The target was peptide methionine sulfoxide reductase from Gammaproteobacteria.

Target sequence: MTGTPIQTRPARDMARPLPEGSFTVFLRGRPITATLTPRARRAAEALGAAMVVEMELFFSCLLRKRLRFHQADTAPESVLEPVELYPGLSLLFRPIVAEVCNIDTLEGEPPVRTMPAKRADAFIPKWVSIDHRSGDWVGEFGY

Starting nanobody, numbered sequentially along the chain: QVQLQESGGGLVQAGGSLRLSCAASGNTYGLNAMGWYRQAPGKEREFVAAILGNVDTNYADSVKGRFTISRDNAKNTVYLQMNSLKPEDTAVYYCASLAYDYWGQGTQVTVSS

Folding the sequences together gives this model.
Amino acid sequence: MTGTPIQTRPARDMARPLPEGSFTVFLRGRPITATLTPRARRAAEALGAAMVVEMELFFSCLLRKRLRFHQADTAPESVLEPVELYPGLSLLFRPIVAEVCNIDTLEGEPPVRTMPAKRADAFIPKWVSIDHRSGDWVGEFGY
Amino acid sequence: QVQLQESGGGLVQAGGSLRLSCAASGNTYGLNAMGWYRQAPGKEREFVAAILGNVDTNYADSVKGRFTISRDNAKNTVYLQMNSLKPEDTAVYYCASLAYDYWGQGTQVTVSS
């Protein structure tokens, strides 16, 4: 993924023209603009099993936003119900909090807990963008 | 443990402005996700604004365009600038470290007609 430009500029740069297939889904009544590229839509149509797109908002000494892709049977638990983006493709918001601050000395993922649903409403993203390139799912989300 | 102390509340005429401050002390581990909530008499506490890191902000529809959340990391302080105040904004305002469920004691804002 290094060397490929991503949307690193401020929110005004995220206002690039909406591609065909942009649509709105609602997570706990909050609208989220979803964009699947034609490649992502085609890949979703070819899925043999249901998949979950996780919008991971990670709170620690560092703040990290990451879009993760799971087979539905291995998707992490969340206090917020997933919403359907496309048949067989669901969207999940997972705000997680690290239990310790010394995560740079741990191997693997640090111990975490999920933010309670009522508090998580404040952080529900406003958009998600999904593509499929070179056999990999990629994407981002934001505010 | 983080301690949060709100200040800046008071009585103001409709159309006026106030700036609330929330000073944080203690372990600053959870300060990268800060927010403001408010509770009017007889109502449930409601979300007002949040700041995620330094730049990502979110607002309740009822305050969007009138309120601005910001922070000063050198002072471990989060601000809520409240402009064009309405009587409906009357409430106790609470600062929170939202990732770790730490809350201040609240500051009263009263907006008179």

All structures and binding effects here are model predictions, and experiments might show otherwise.

The first mutant carried N32Y in the nanobody's CDR1, and its predicted binding was weaker. Asn32 had hydrogen-bonded to the backbone of target Ser60, whereas the tyrosine mutant could not be placed reliably. The ring was probably too bulky for a site suited to a short polar group. The starting design remained the current lead.

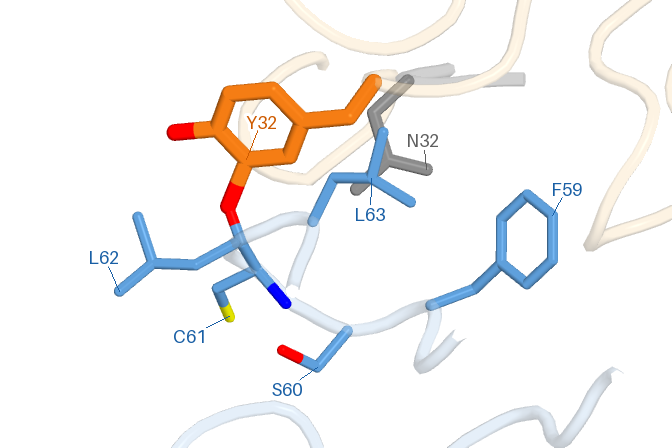
N32Y beside target Phe59 through Leu63, with the old side chain gray, the new one orange and target residues blue. These views use one predicted model apiece and draw its polar contacts as dashes; the discussion ignores those that don't recur across predictions.

With A33G, also in CDR1, predicted binding was stronger, and this mutant became the current lead. Ala33 had packed against target Phe59 and Phe123, which glycine only grazed, and binder Tyr100 lost a hydrogen bond to the backbone of target Ala98. These losses did not explain the gain, though removing the methyl group may have eased crowding against the aromatic rings.

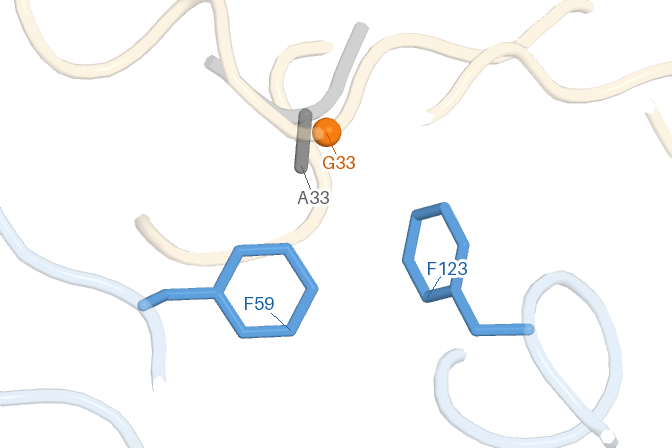
A33G beside target Phe59 and Phe123.

Y59N in CDR2 and L98I in CDR3 together strengthened predicted binding, and both were carried forward. Binder position 59 made no lasting target contact with either side chain. Ile98 kept leucine's backbone hydrogen bond to target Arg119 and its packing against Arg119 and Phe123, and also reached Ala122. Meanwhile, binder Leu52 lost contact with target Phe59 and Leu63. The branched isoleucine may have fitted the helical surface better, but neither mutation was tested alone.

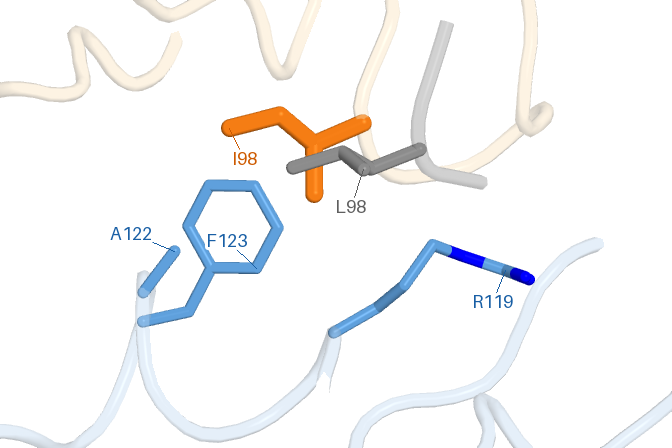
L98I beside target Arg119, Ala122 and Phe123.

The next mutant combined G33S with D56E in CDR2, and predicted binding was much weaker. Binder Asp56 had formed a salt bridge with target Lys65 and lain against Tyr143; the mutant had no dependable bound arrangement. Glutamate preserved the charge but lengthened its reach, while serine put a hydroxyl near the target's phenylalanines. Either could have spoiled the fit.

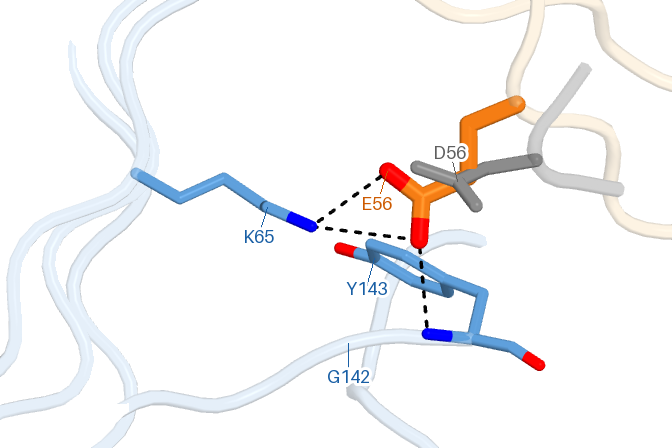
D56E beside target Lys65, Gly142 and Tyr143.

N58H in CDR2, paired with D101Y in CDR3, also gave much weaker predicted binding. In the current lead, Asn58 hydrogen-bonded to the backbone of target Ala122, and Asp101 formed a salt bridge with target Arg119. No convincing complex emerged with rings in their place. Tyrosine could not supply the negative charge, and histidine may not have matched the amide's geometry.

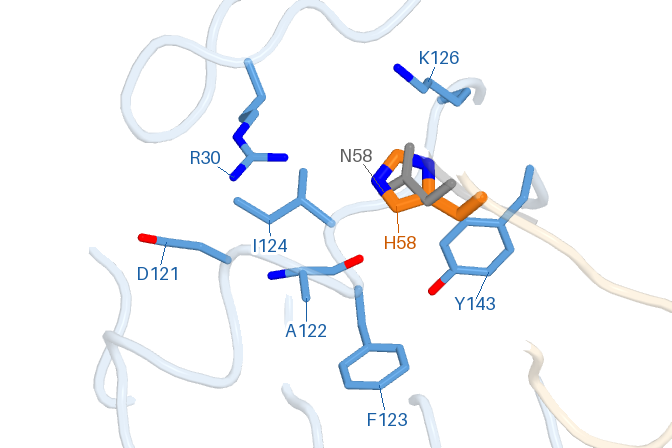
N58H beside target Arg30, Asp121 through Ile124, Lys126 and Tyr143.

I98D alone made predicted binding far weaker. Ile98 had rested on target Ala122, Phe123 and the side chain of Arg119, but the aspartate mutant found no reliable placement. Although a nearby arginine might seem to invite an acid, burying a carboxylate against this largely nonpolar patch was probably too costly.

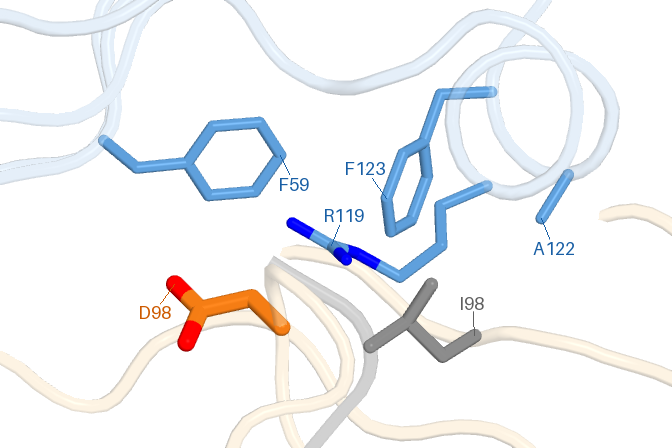
I98D overlaid on the current lead's pose, beside target Phe59, Arg119, Ala122 and Phe123.

For D56Y together with Y100F in CDR3, predicted binding was much weaker. Tyr56 still lay against target Tyr143 but gave up the salt bridge to Lys65. Phe100 retained contact with target Val97 and added Arg113. The nanobody shifted, so that its Leu52 regained target Phe59 while its Ile98 left Ala122. The missing charge pair was a plausible cause, though the mutations were not separated.

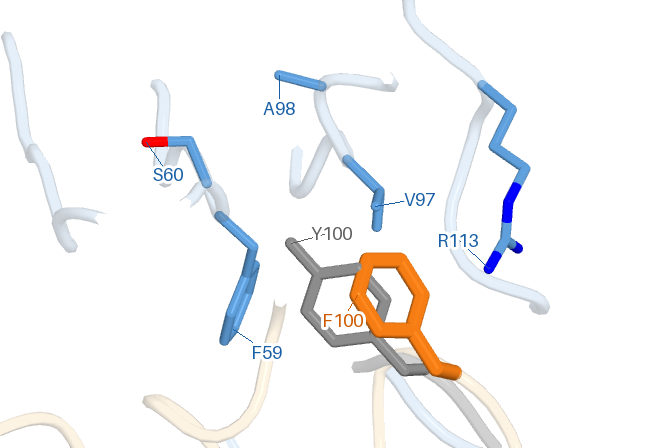
Y100F beside target Phe59, Ser60, Val97, Ala98 and Arg113.

The single mutation D101F weakened predicted binding sharply. Phenylalanine still packed against target Arg119 but could not replace aspartate's salt bridge. Elsewhere, binder Ala50 lost target Phe123, and binder Leu52 traded target Leu57 for Phe59. This suggested that contact with the arginine was insufficient without the opposite charge, which may also have steadied the wider interface.

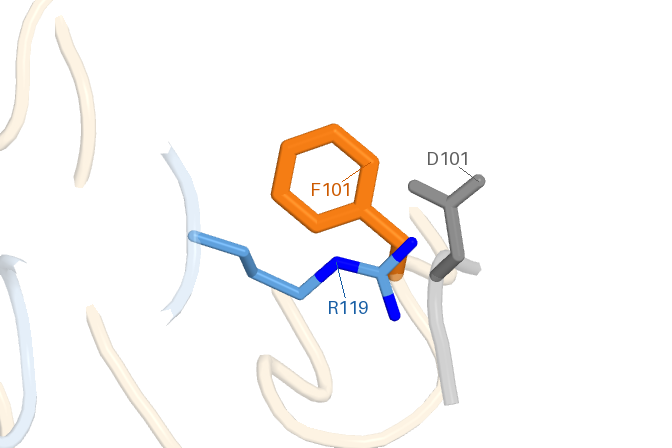
D101F beside target Arg119.

Combining N32S and I98N left predicted binding far weaker than that of the current lead. Ser32 preserved the hydrogen bond to the backbone of target Ser60. Asn98 still touched target Phe123 but lost the packing against Arg119 and Ala122 and the backbone hydrogen bond to Arg119, while binder Leu52 picked up target Phe59. As with I98D, polarity at position 98 seemed the likelier problem, although serine could have contributed.

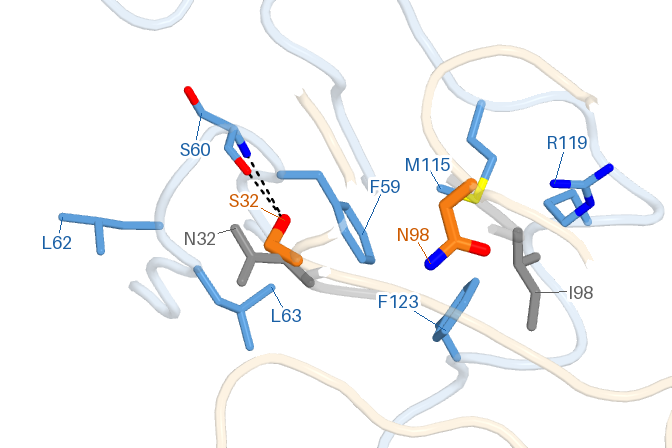
I98N and N32S beside target Phe59, Ser60, Leu62, Leu63, Met115, Arg119 and Phe123.

A mutant bearing G30R in CDR1 and N54E in CDR2 showed stronger predicted binding and became the current lead. Neither original residue had touched the target consistently. Arg30 now brushed target Glu99, while Glu54 stayed out of steady contact. Attraction between arginine and the target's acid may have helped, but so marginal a contact did not explain the gain or establish which mutation produced it.

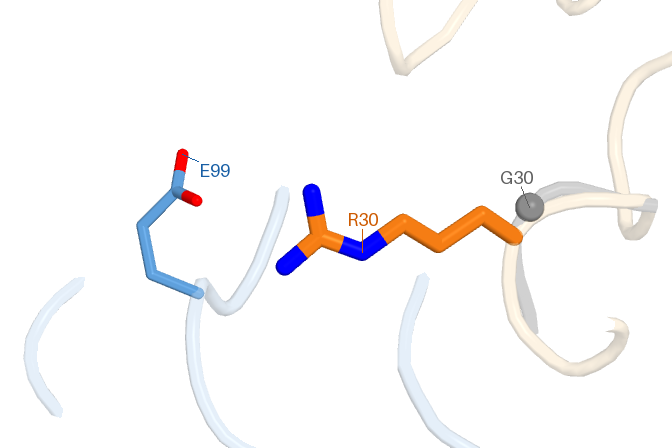
G30R beside target Glu99.

When T57E in CDR2 accompanied A99F in CDR3, predicted binding became much weaker. Thr57 had made a backbone hydrogen bond to target Lys126; Glu57 lost it and only skimmed Tyr143. Phe99 kept alanine's contact with target Phe59 and its backbone hydrogen bond to Arg119, and added packing against Val97 and Met115. However, neighboring binder Ile98 lost its own backbone bond to Arg119. The extra nonpolar contact apparently could not offset the disturbed hydrogen bonding.

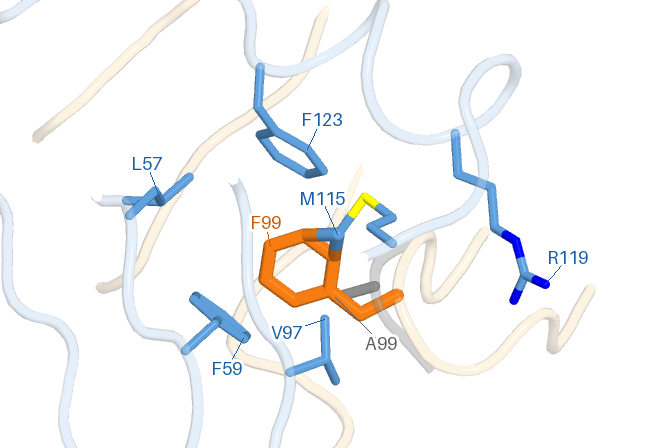
A99F beside target Leu57, Phe59, Val97, Met115, Arg119 and Phe123.

Predicted binding for G33A with N58Q was much weaker. Ala33 restored packing against target Phe59 and Phe123. Asn58 had by now been hydrogen-bonding to the backbones of target Ala122 and Ile124 and resting on Tyr143. The longer glutamine kept Ile124 and Tyr143 but exchanged the Ala122 bond for one to target Arg30, and binder Ile98 also lost Ala122. Alanine had already fared worse than glycine at position 33, so glutamine could not take all the blame.

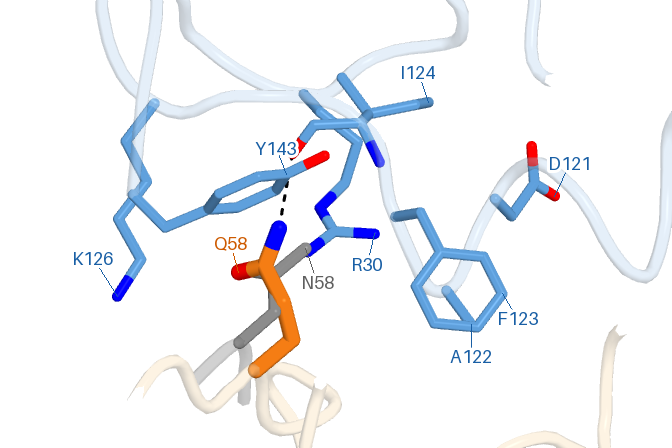
N58Q beside target Arg30, Asp121 through Ile124, Lys126 and Tyr143.

N59Y and A99P together yielded far weaker predicted binding, with no trustworthy model of the complex. Binder Asn59 had no steady contact to lose, and tyrosine had been accommodated there earlier. Suspicion therefore fell on proline, whose ring could have distorted the backbone through which Ala99 hydrogen-bonded to target Arg119.

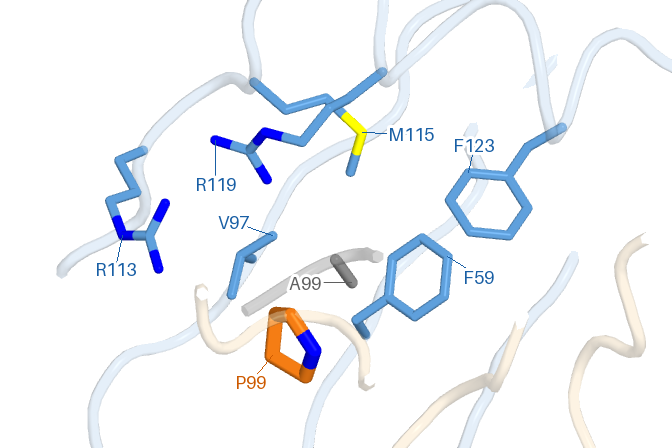
A99P overlaid on the current lead's pose, beside target Phe59, Val97, Arg113, Met115, Arg119 and Phe123.

Pairing Y29I in CDR1 with I98D made predicted binding much weaker. Tyr29 had packed against target Cys101, and Ile98 against the helix bearing Arg119, but the mutant's placement was uncertain. Since I98D had been similarly damaging alone, little could be learned about isoleucine at position 29.

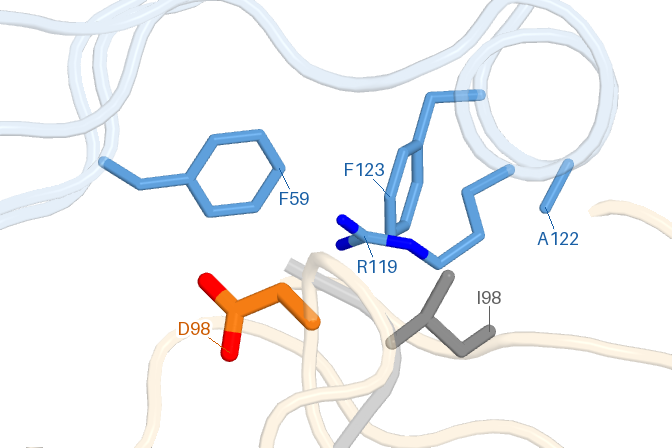
I98D overlaid on the current lead's pose, beside target Phe59, Arg119, Ala122 and Phe123.

With G33K and N58G, predicted binding was again far weaker, and no well-defined complex formed in the model. Lysine introduced a long, charged chain where glycine had just cleared target Phe59 and Phe123. Glycine at 58 removed the amide that could bond to the backbones of target Ala122 and Ile124. Either change might have sufficed.

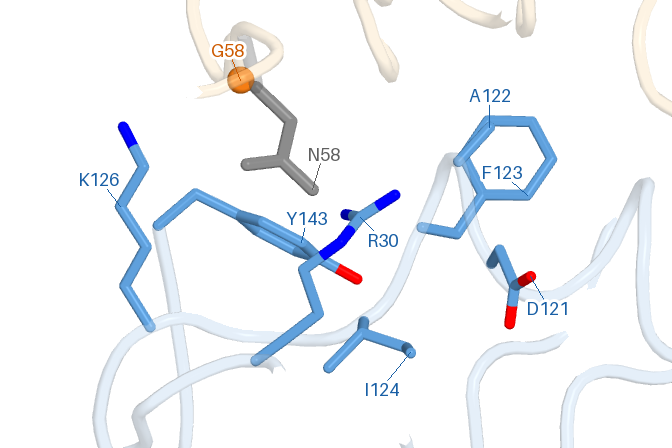
N58G overlaid on the current lead's pose, beside target Arg30, Asp121 through Ile124, Lys126 and Tyr143.

G33S combined with A99K gave much weaker predicted binding. Binder Gly33 and Ala99 had both bordered target Phe59, and their replacements left no credible docking arrangement. Added bulk and polarity around that ring probably suited it poorly, though the individual effects remained unknown.

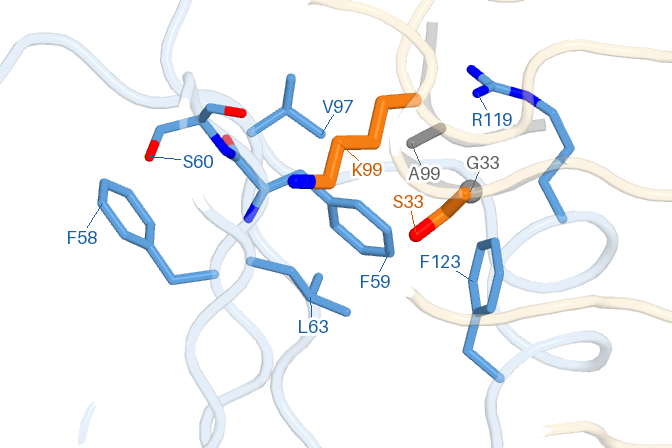
A99K and G33S overlaid on the current lead's pose, beside target Phe58, Phe59, Ser60, Leu63, Val97, Arg119 and Phe123.

The best design overall thus carried G30R, A33G, N54E, Y59N and L98I. Its predicted binding was far stronger than that of the starting nanobody, and its interface was modelled with confidence.

Final sequence: QVQLQESGGGLVQAGGSLRLSCAASGNTYRLNGMGWYRQAPGKEREFVAAILGEVDTNNADSVKGRFTISRDNAKNTVYLQMNSLKPEDTAVYYCASIAYDYWGQGTQVTVSS

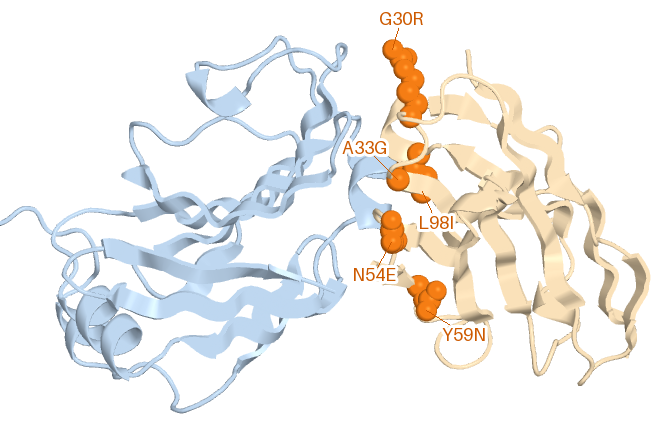
The final complex, with the target pale blue, the binder pale orange and side chains that differ from the start as orange spheres.

The predictions favored a close nonpolar fit around target Phe59, Ala122 and Phe123, supported by polar anchors. The clearest preferences in the binder were glycine at 33, an aliphatic residue such as isoleucine at 98, and aspartate at 101 to pair with target Arg119. Position 32 suited a short hydrogen-bonding side chain directed at the backbone of target Ser60 and Cys61.

Paired mutations argued more tentatively for keeping binder Asp56 opposite target Lys65, Thr57 beside Lys126, Asn58 against the backbones of Ala122 and Ile124, and a small alanine at 99. Binder Tyr29, Phe47, Ala50, Leu52 and Tyr100 supplied the surrounding packing, while Arg30 and Glu54 were favored as a pair for unclear reasons. The changes to avoid, by these predictions, were bulk at binder positions 32 and 33, polarity at 98, loss of the salt-bridging acids, and probably anything that disturbed the CDR3 backbone against target Arg119.